Nanobody replacements against a cyanobacterial HMA domain

The target was an HMA domain-containing protein from Cyanophyceae.

Target sequence: MTVEIKVTSMVCQACANTVTKAIKSLDAEADIKINLETKIVNINGTPSETEIKEAIAAVGHTVD

Starting nanobody, numbered sequentially along the chain: QVQLQESGGGLVQPGGSLRLSCAASGSTSSILAMGWYRQVPGKERELVATIFPNGFTHFADSARGRFTISRGNAKNTVYLQMNNLKPEDTAVYYCWSIEDTPTIDFTWGQGTQVTVSS

In silico complex, binder last:
Amino acid sequence: MTVEIKVTSMVCQACANTVTKAIKSLDAEADIKINLETKIVNINGTPSETEIKEAIAAVGHTVD
Amino acid sequence: QVQLQESGGGLVQPGGSLRLSCAASGSTSSILAMGWYRQVPGKERELVATIFPNGFTHFADSARGRFTISRGNAKNTVYLQMNNLKPEDTAVYYCWSIEDTPTIDFTWGQGTQVTVSS
């Protein structure tokens, strides 16, 4: 399942690492690609868009 | 660093219940999420459940509806309540955590055996 989410609070590599950890907590095998300039996160894995947004919010980041 | 200690595994008949515990110690304030994986010998580990500090939980399809995950009052202990157990739930269950550190690495416990057999 492919999901695309904008994480507006993500401004640096440390932020990207935290977002990545939130997603890996749902699926350690997820393929995650992050663009810090656009703040777009692309996920190919098993979690739904809703679950991914909840996990990112749970670690303190803002999703669109 | 975080250390994880599992307990509560054992032998149970099909349809039975078990409650696994995972006690975290060390740098526990850095924990971003905790959960459980399981591994049948000769197979890859598979996710069972995840819990976040704000109470959000996630379950693999095989566990959804039968298992629940919760945190203890001190927030350093996580429990996996497993109901209606089936022989295919037989595995070594590993507690895990992921921390707010520069690296993207899981911390793993040593595992606890769950055997569902008549």

All structures and binding effects here were computed, not measured, and could be mistaken.

Candidate 1. With Ala33Ser, Phe56Leu, Ile104Thr and Phe106His in the binder, predicted affinity fell. Ser33 gained a hydrogen bond to target Ser25, but CDR3 gave up nonpolar contact: Thr104 kept only a backbone bond to target Lys21, and His106 left target Lys24 and Ala28. Leu56 traded target Glu51 and Ala55 for Ala58. The lost packing may have outweighed the new bond.

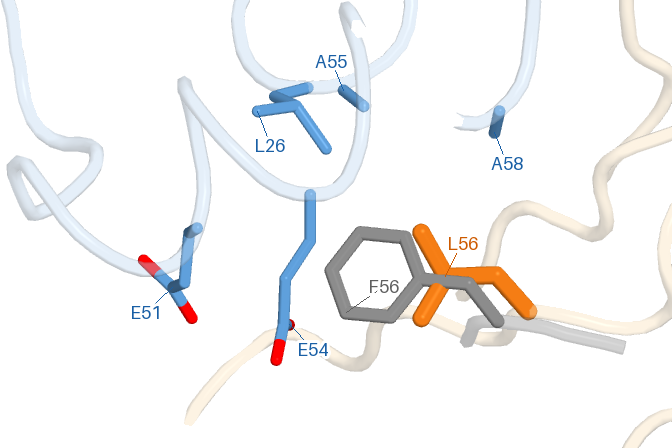
Phe56Leu near target Glu54, Ala55 and Ala58, with the old side chain gray, the new one orange and target residues blue. Each close-up shows one of several predicted models, with close polar atoms joined by dashes; the discussion ignores those that don't recur across predictions.

Candidate 2. After Phe52His, Thr101Glu and Ile104Leu, the modelled interface was much less stable. In CDR2, Phe52 had bridged two target helices. His52 hydrogen-bonded to target Ser25 but abandoned Leu26 and Val59, suggesting that a polar ring suited this greasy patch poorly. Glu101 lost a side-chain bond to target Lys21, while Leu104 preserved the old contacts.

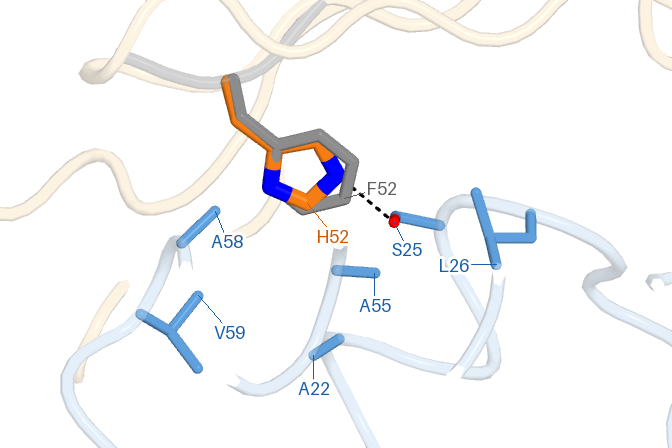
Phe52His among target Ser25, Leu26, Ala55, Ala58 and Val59.

Candidate 3. For Ser29Asp, Thr101Asp and Asp105Gly, predicted binding went sharply downward. Only Thr101 had held the target steadily, through bonds to Lys21. The candidate could not be placed reliably, so contacts offered no explanation.

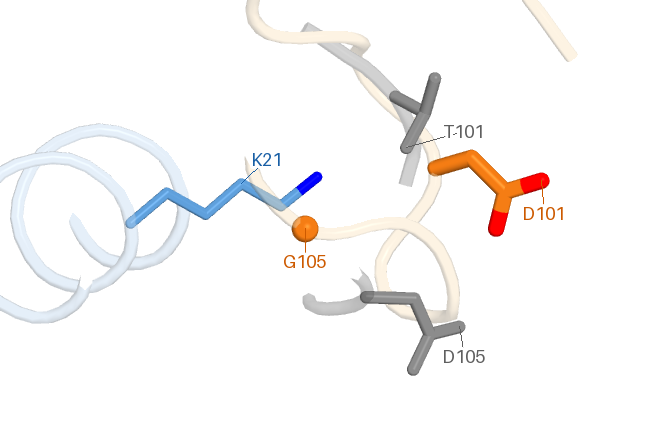
Thr101Asp and Asp105Gly with target Lys21.

Candidate 4. When Leu32Ile, Ala33Ser and Ile104Thr were introduced, predicted affinity roughly held. Ile32 lost target Val59, Ser33 bonded to target Ser25, and Thr104 exchanged target Asn17 for Lys24. Gains and losses may have balanced, and the starting design remained the parent sequence.

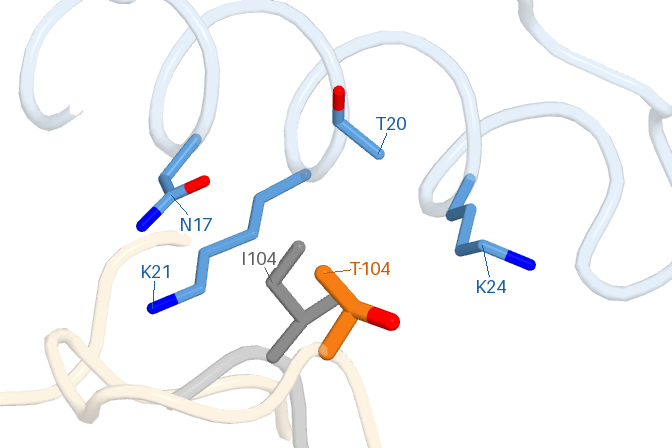
Ile104Thr beside target Asn17, Thr20, Lys21 and Lys24.

Candidate 5. Following Ala33Val, Phe52Leu, Ile98Val and Asp100Lys, the interface was predicted to be far less stable. No dependable binding arrangement emerged. Smaller side chains at 52 and 98, or a positive charge near target Lys21, were possible causes that could not be separated.

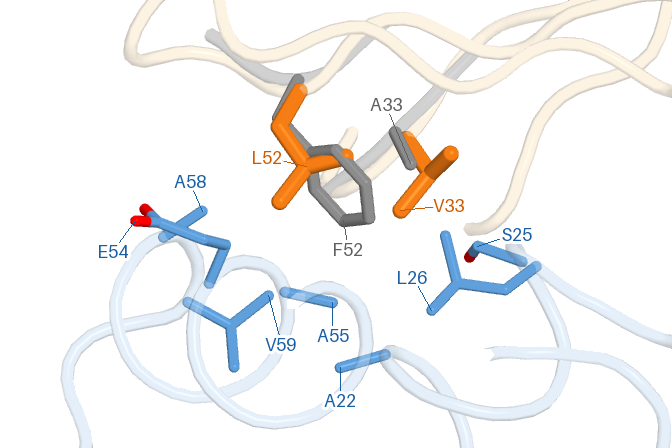
Phe52Leu and Ala33Val, laid onto the earlier design's pose, near target Ser25, Leu26 and Ala55.

Candidate 6. Ser29Asp, Phe52Met, His58Tyr and Thr103Ile moved predicted binding upward. Flexible Met52 reached target Ala22 and kept Ala55 and Ala58, while releasing Ser25, Leu26 and Val59. Tyr58 lay against target Leu26 and Glu51 without histidine's hydrogen bonds to them. Ile103 retained the backbone bond to target Lys21, and Asp29 stayed out of the interface. Better nonpolar fit was plausible, though no single replacement could be credited. This became the parent sequence.

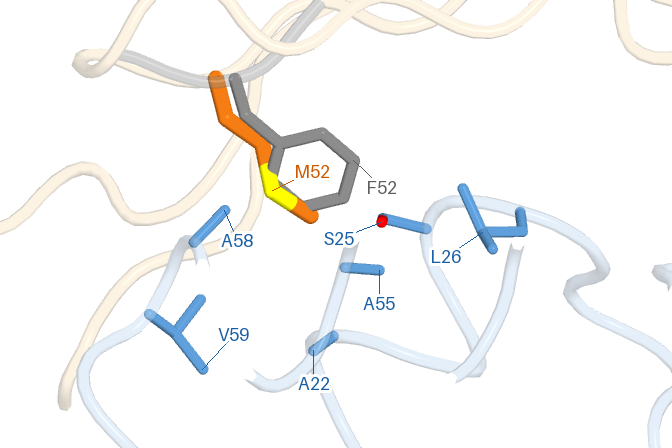
Phe52Met among target Ala22, Ser25, Leu26, Ala55 and Ala58.

Candidate 7. With Leu32Tyr alone in CDR1, predicted affinity fell steeply. Tyr32 kept target Lys21 but lost Val59. Binder Glu99 and Ile103 lost their backbone bonds to Lys21, and Met52 left target Ala58. Despite new bonds from binder Tyr37 and Asn54, the larger ring apparently pushed the binder out of register.

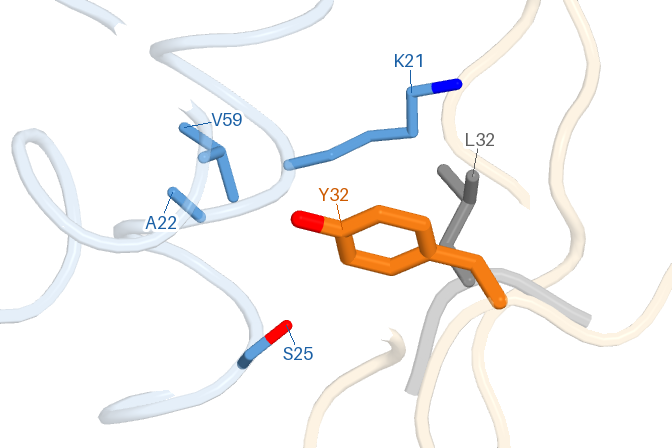
Leu32Tyr near target Lys21 and Val59, with the old binder laid onto the new pose.

Candidate 8. After Met52Trp, Asp100Gln and Ile104Leu, the modelled interface was far less stable, and its geometry was uncertain. Tryptophan may have been too bulky for the space methionine filled against target Ala22, Ala55 and Ala58, although the other replacements could have contributed.

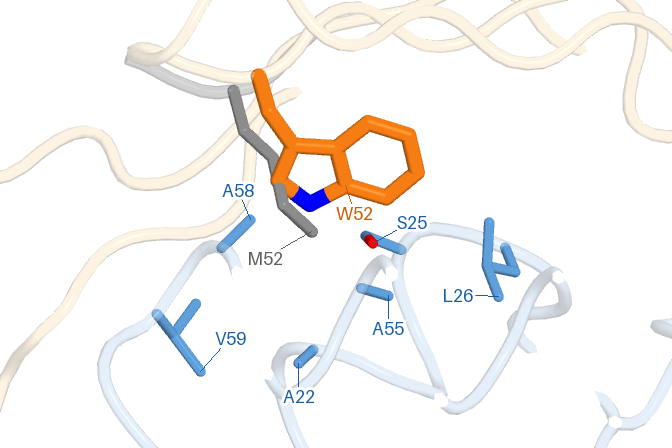
Met52Trp with target Ala22, Ala55 and Ala58.

Candidate 9. For Ala33Val alone, the predicted direction was upward. Alanine had only grazed target Ser25, whereas valine rested against it, probably filling a small gap. Binder Ile98 also reached Ser25 and Pro53 reached target Val59, though Phe56 lost target Ala55. Valine was carried forward in the parent sequence.

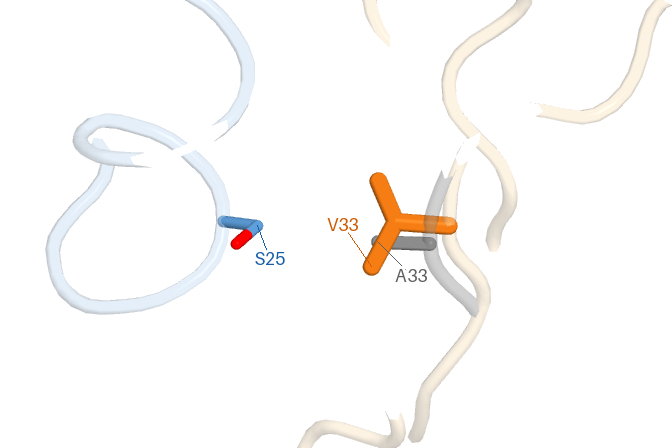
Ala33Val beside target Ser25.

Candidate 10. When Phe56Tyr was put into CDR2, predicted affinity stayed about level. Either ring lay against target Glu54, and the added hydroxyl found no partner. The parent sequence kept phenylalanine.

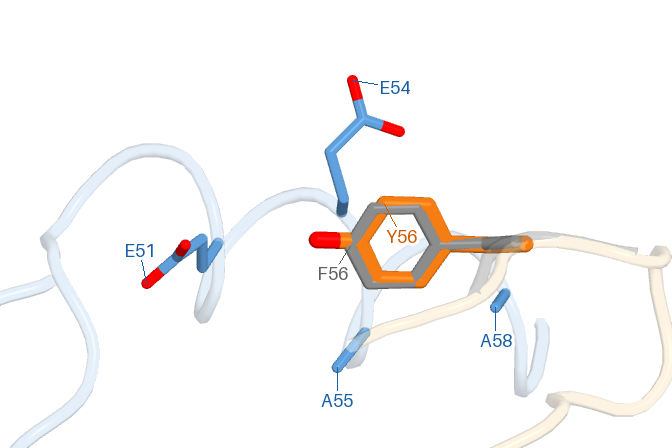
Phe56Tyr near target Glu51, Glu54, Ala55 and Ala58.

Candidate 11. With Asn54Arg, Phe56Tyr, Tyr58Leu and Ile98Leu, the computed interface was much less stable. Leu58 retained target Leu26 but lost Pro47 and Glu51, a plausible cost of removing the ring. Arg54 exchanged contact with target Ala58 for a bond to the Ala57 backbone, Tyr56 bonded to target Glu54, and Leu98 matched isoleucine's contacts. The added hydrogen bonds apparently did not compensate.

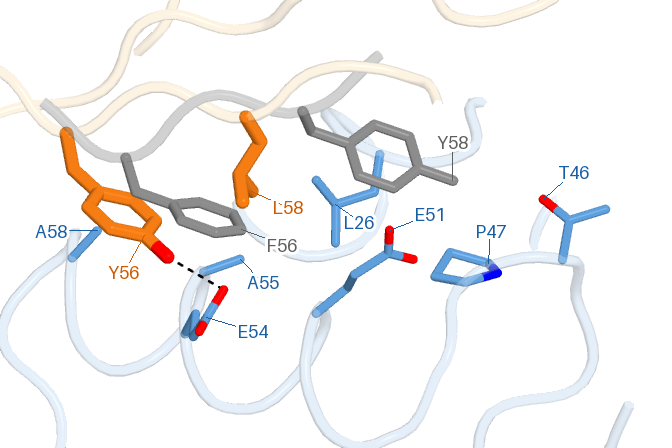
Tyr58Leu and Phe56Tyr with target Leu26, Pro47, Glu51 and Glu54.

Candidate 12. Val33Ala, Met52Phe, Tyr58Asn and Phe106His sent predicted binding sharply downward. Ala33 withdrew from target Ser25, undoing an earlier gain, and Asn58 lost target Pro47. Phe52 regained its original broad contact and His106 bonded to the target Lys24 backbone, so the contacts explained the size of the drop only partly.

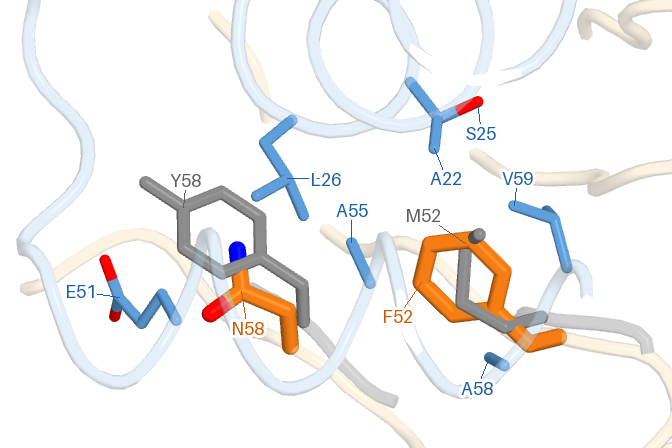
Met52Phe and Tyr58Asn near target Ser25, Leu26, Glu51 and Ala55.

Candidate 13. With Tyr58Gly alone, predicted affinity dropped greatly, and the binder found no convincing position. Glycine removed the ring that had covered target Leu26, Pro47 and Glu51 and may also have loosened the backbone. Tyr58 therefore appeared to be an anchor.

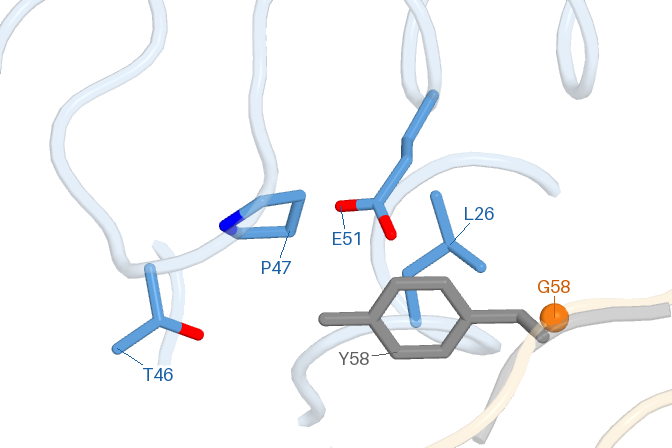
Tyr58Gly with target Leu26, Thr46, Pro47 and Glu51.

Candidate 14. After Thr50Ala, Asn54Arg, Ile103Leu and Ile104Gln, the modelled interface was far less stable. Ala50 lost threonine's bond to the target Ser25 backbone and its contact with Leu26. Leu103 disengaged, and Gln104 merely brushed target Lys21, where isoleucine had also covered Asn17 and Thr20. Arg54 again bonded to the target Ala57 backbone. Both CDR2 and CDR3 seemed to have loosened their grip.

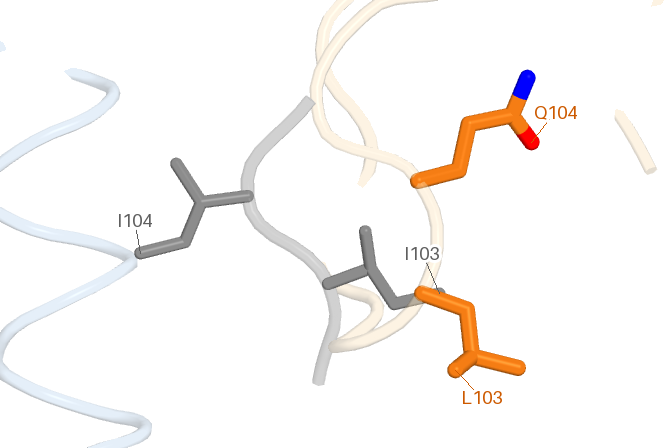
Ile104Gln and Ile103Leu, with the old binder laid onto the new pose and no target residue close enough to draw.

Candidate 15. For Tyr58Arg, Ile98Val and Glu99Tyr, predicted binding went steeply downward, with no trustworthy model of the complex. Arginine might have paired with target Glu51, but it removed the ring over Leu26 and Pro47. The CDR3 replacements, both at positions touching target Lys21, could also have been responsible.

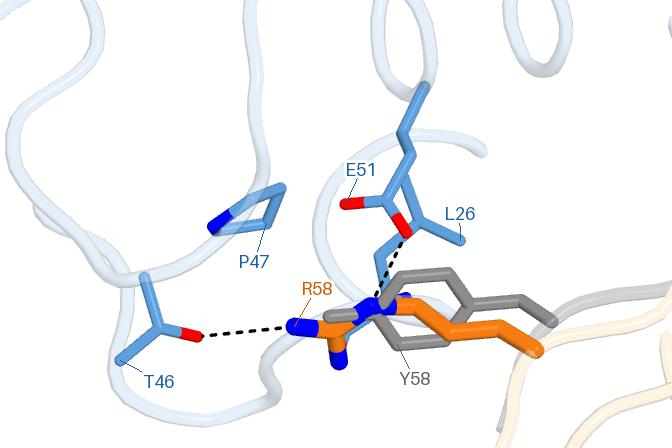
Tyr58Arg near target Leu26, Pro47 and Glu51.

Candidate 16. When Val33Ser, Pro53Ile and Phe56Tyr were introduced, predicted affinity rose. Ser33 hydrogen-bonded to target Ser25, Tyr56 stayed against target Glu54, and Ile53 largely gave up proline's contacts with target Ala58 and Val59. Elsewhere, binder Met52 reached target Ser25, Ile98 reached Lys24, and Tyr37 bonded to the Ala28 backbone. Since Phe56Tyr alone had been neutral, the gain probably involved positions 33 or 53. All three replacements were kept.

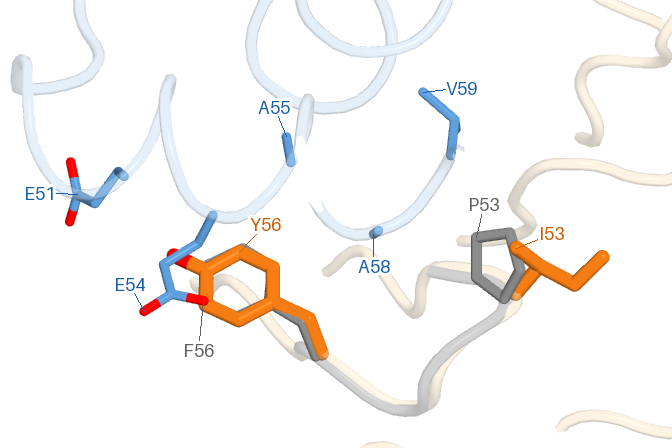
Phe56Tyr and Pro53Ile near target Glu54, Ala58 and Val59.

Candidate 16 was the best design overall, with a confidently modelled interface and much better predicted binding than the start. It carried Ser29Asp, Ala33Ser, Phe52Met, Pro53Ile, Phe56Tyr, His58Tyr and Thr103Ile.

Final sequence: QVQLQESGGGLVQPGGSLRLSCAASGSTDSILSMGWYRQVPGKERELVATIMINGYTYFADSARGRFTISRGNAKNTVYLQMNNLKPEDTAVYYCWSIEDTPIIDFTWGQGTQVTVSS

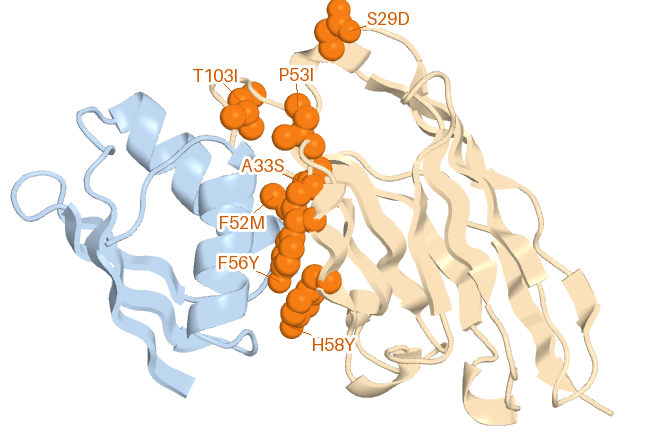
The final complex, with the target pale blue, the binder pale orange and side chains that differ from the start as orange spheres.

The predictions favored a close fit around the target helix bearing Lys21, Ser25 and Leu26. The clearest preferences were binder Tyr58 over target Leu26, Pro47 and Glu51, leucine over bulky tyrosine at binder position 32, and a small side chain at 33 that reached target Ser25, either valine or, with other replacements, serine. Methionine at 52 suited the alanine-rich patch between the helices, though it was never changed alone. Position 56 accepted phenylalanine or tyrosine against target Glu54.

The best design also kept Thr50 bonded to the target Ser25 backbone, and framework Arg64 formed a salt bridge with target Glu51. Its CDR3 held target Lys21 through backbone bonds from positions 99, 101 and 103, surrounded by nonpolar Ile98, Ile104 and Phe106. The predictions argued against removing the ring at 58 and, less firmly, against histidine, leucine or tryptophan at 52, arginine at 54, and trading nonpolar contact for extra hydrogen bonds.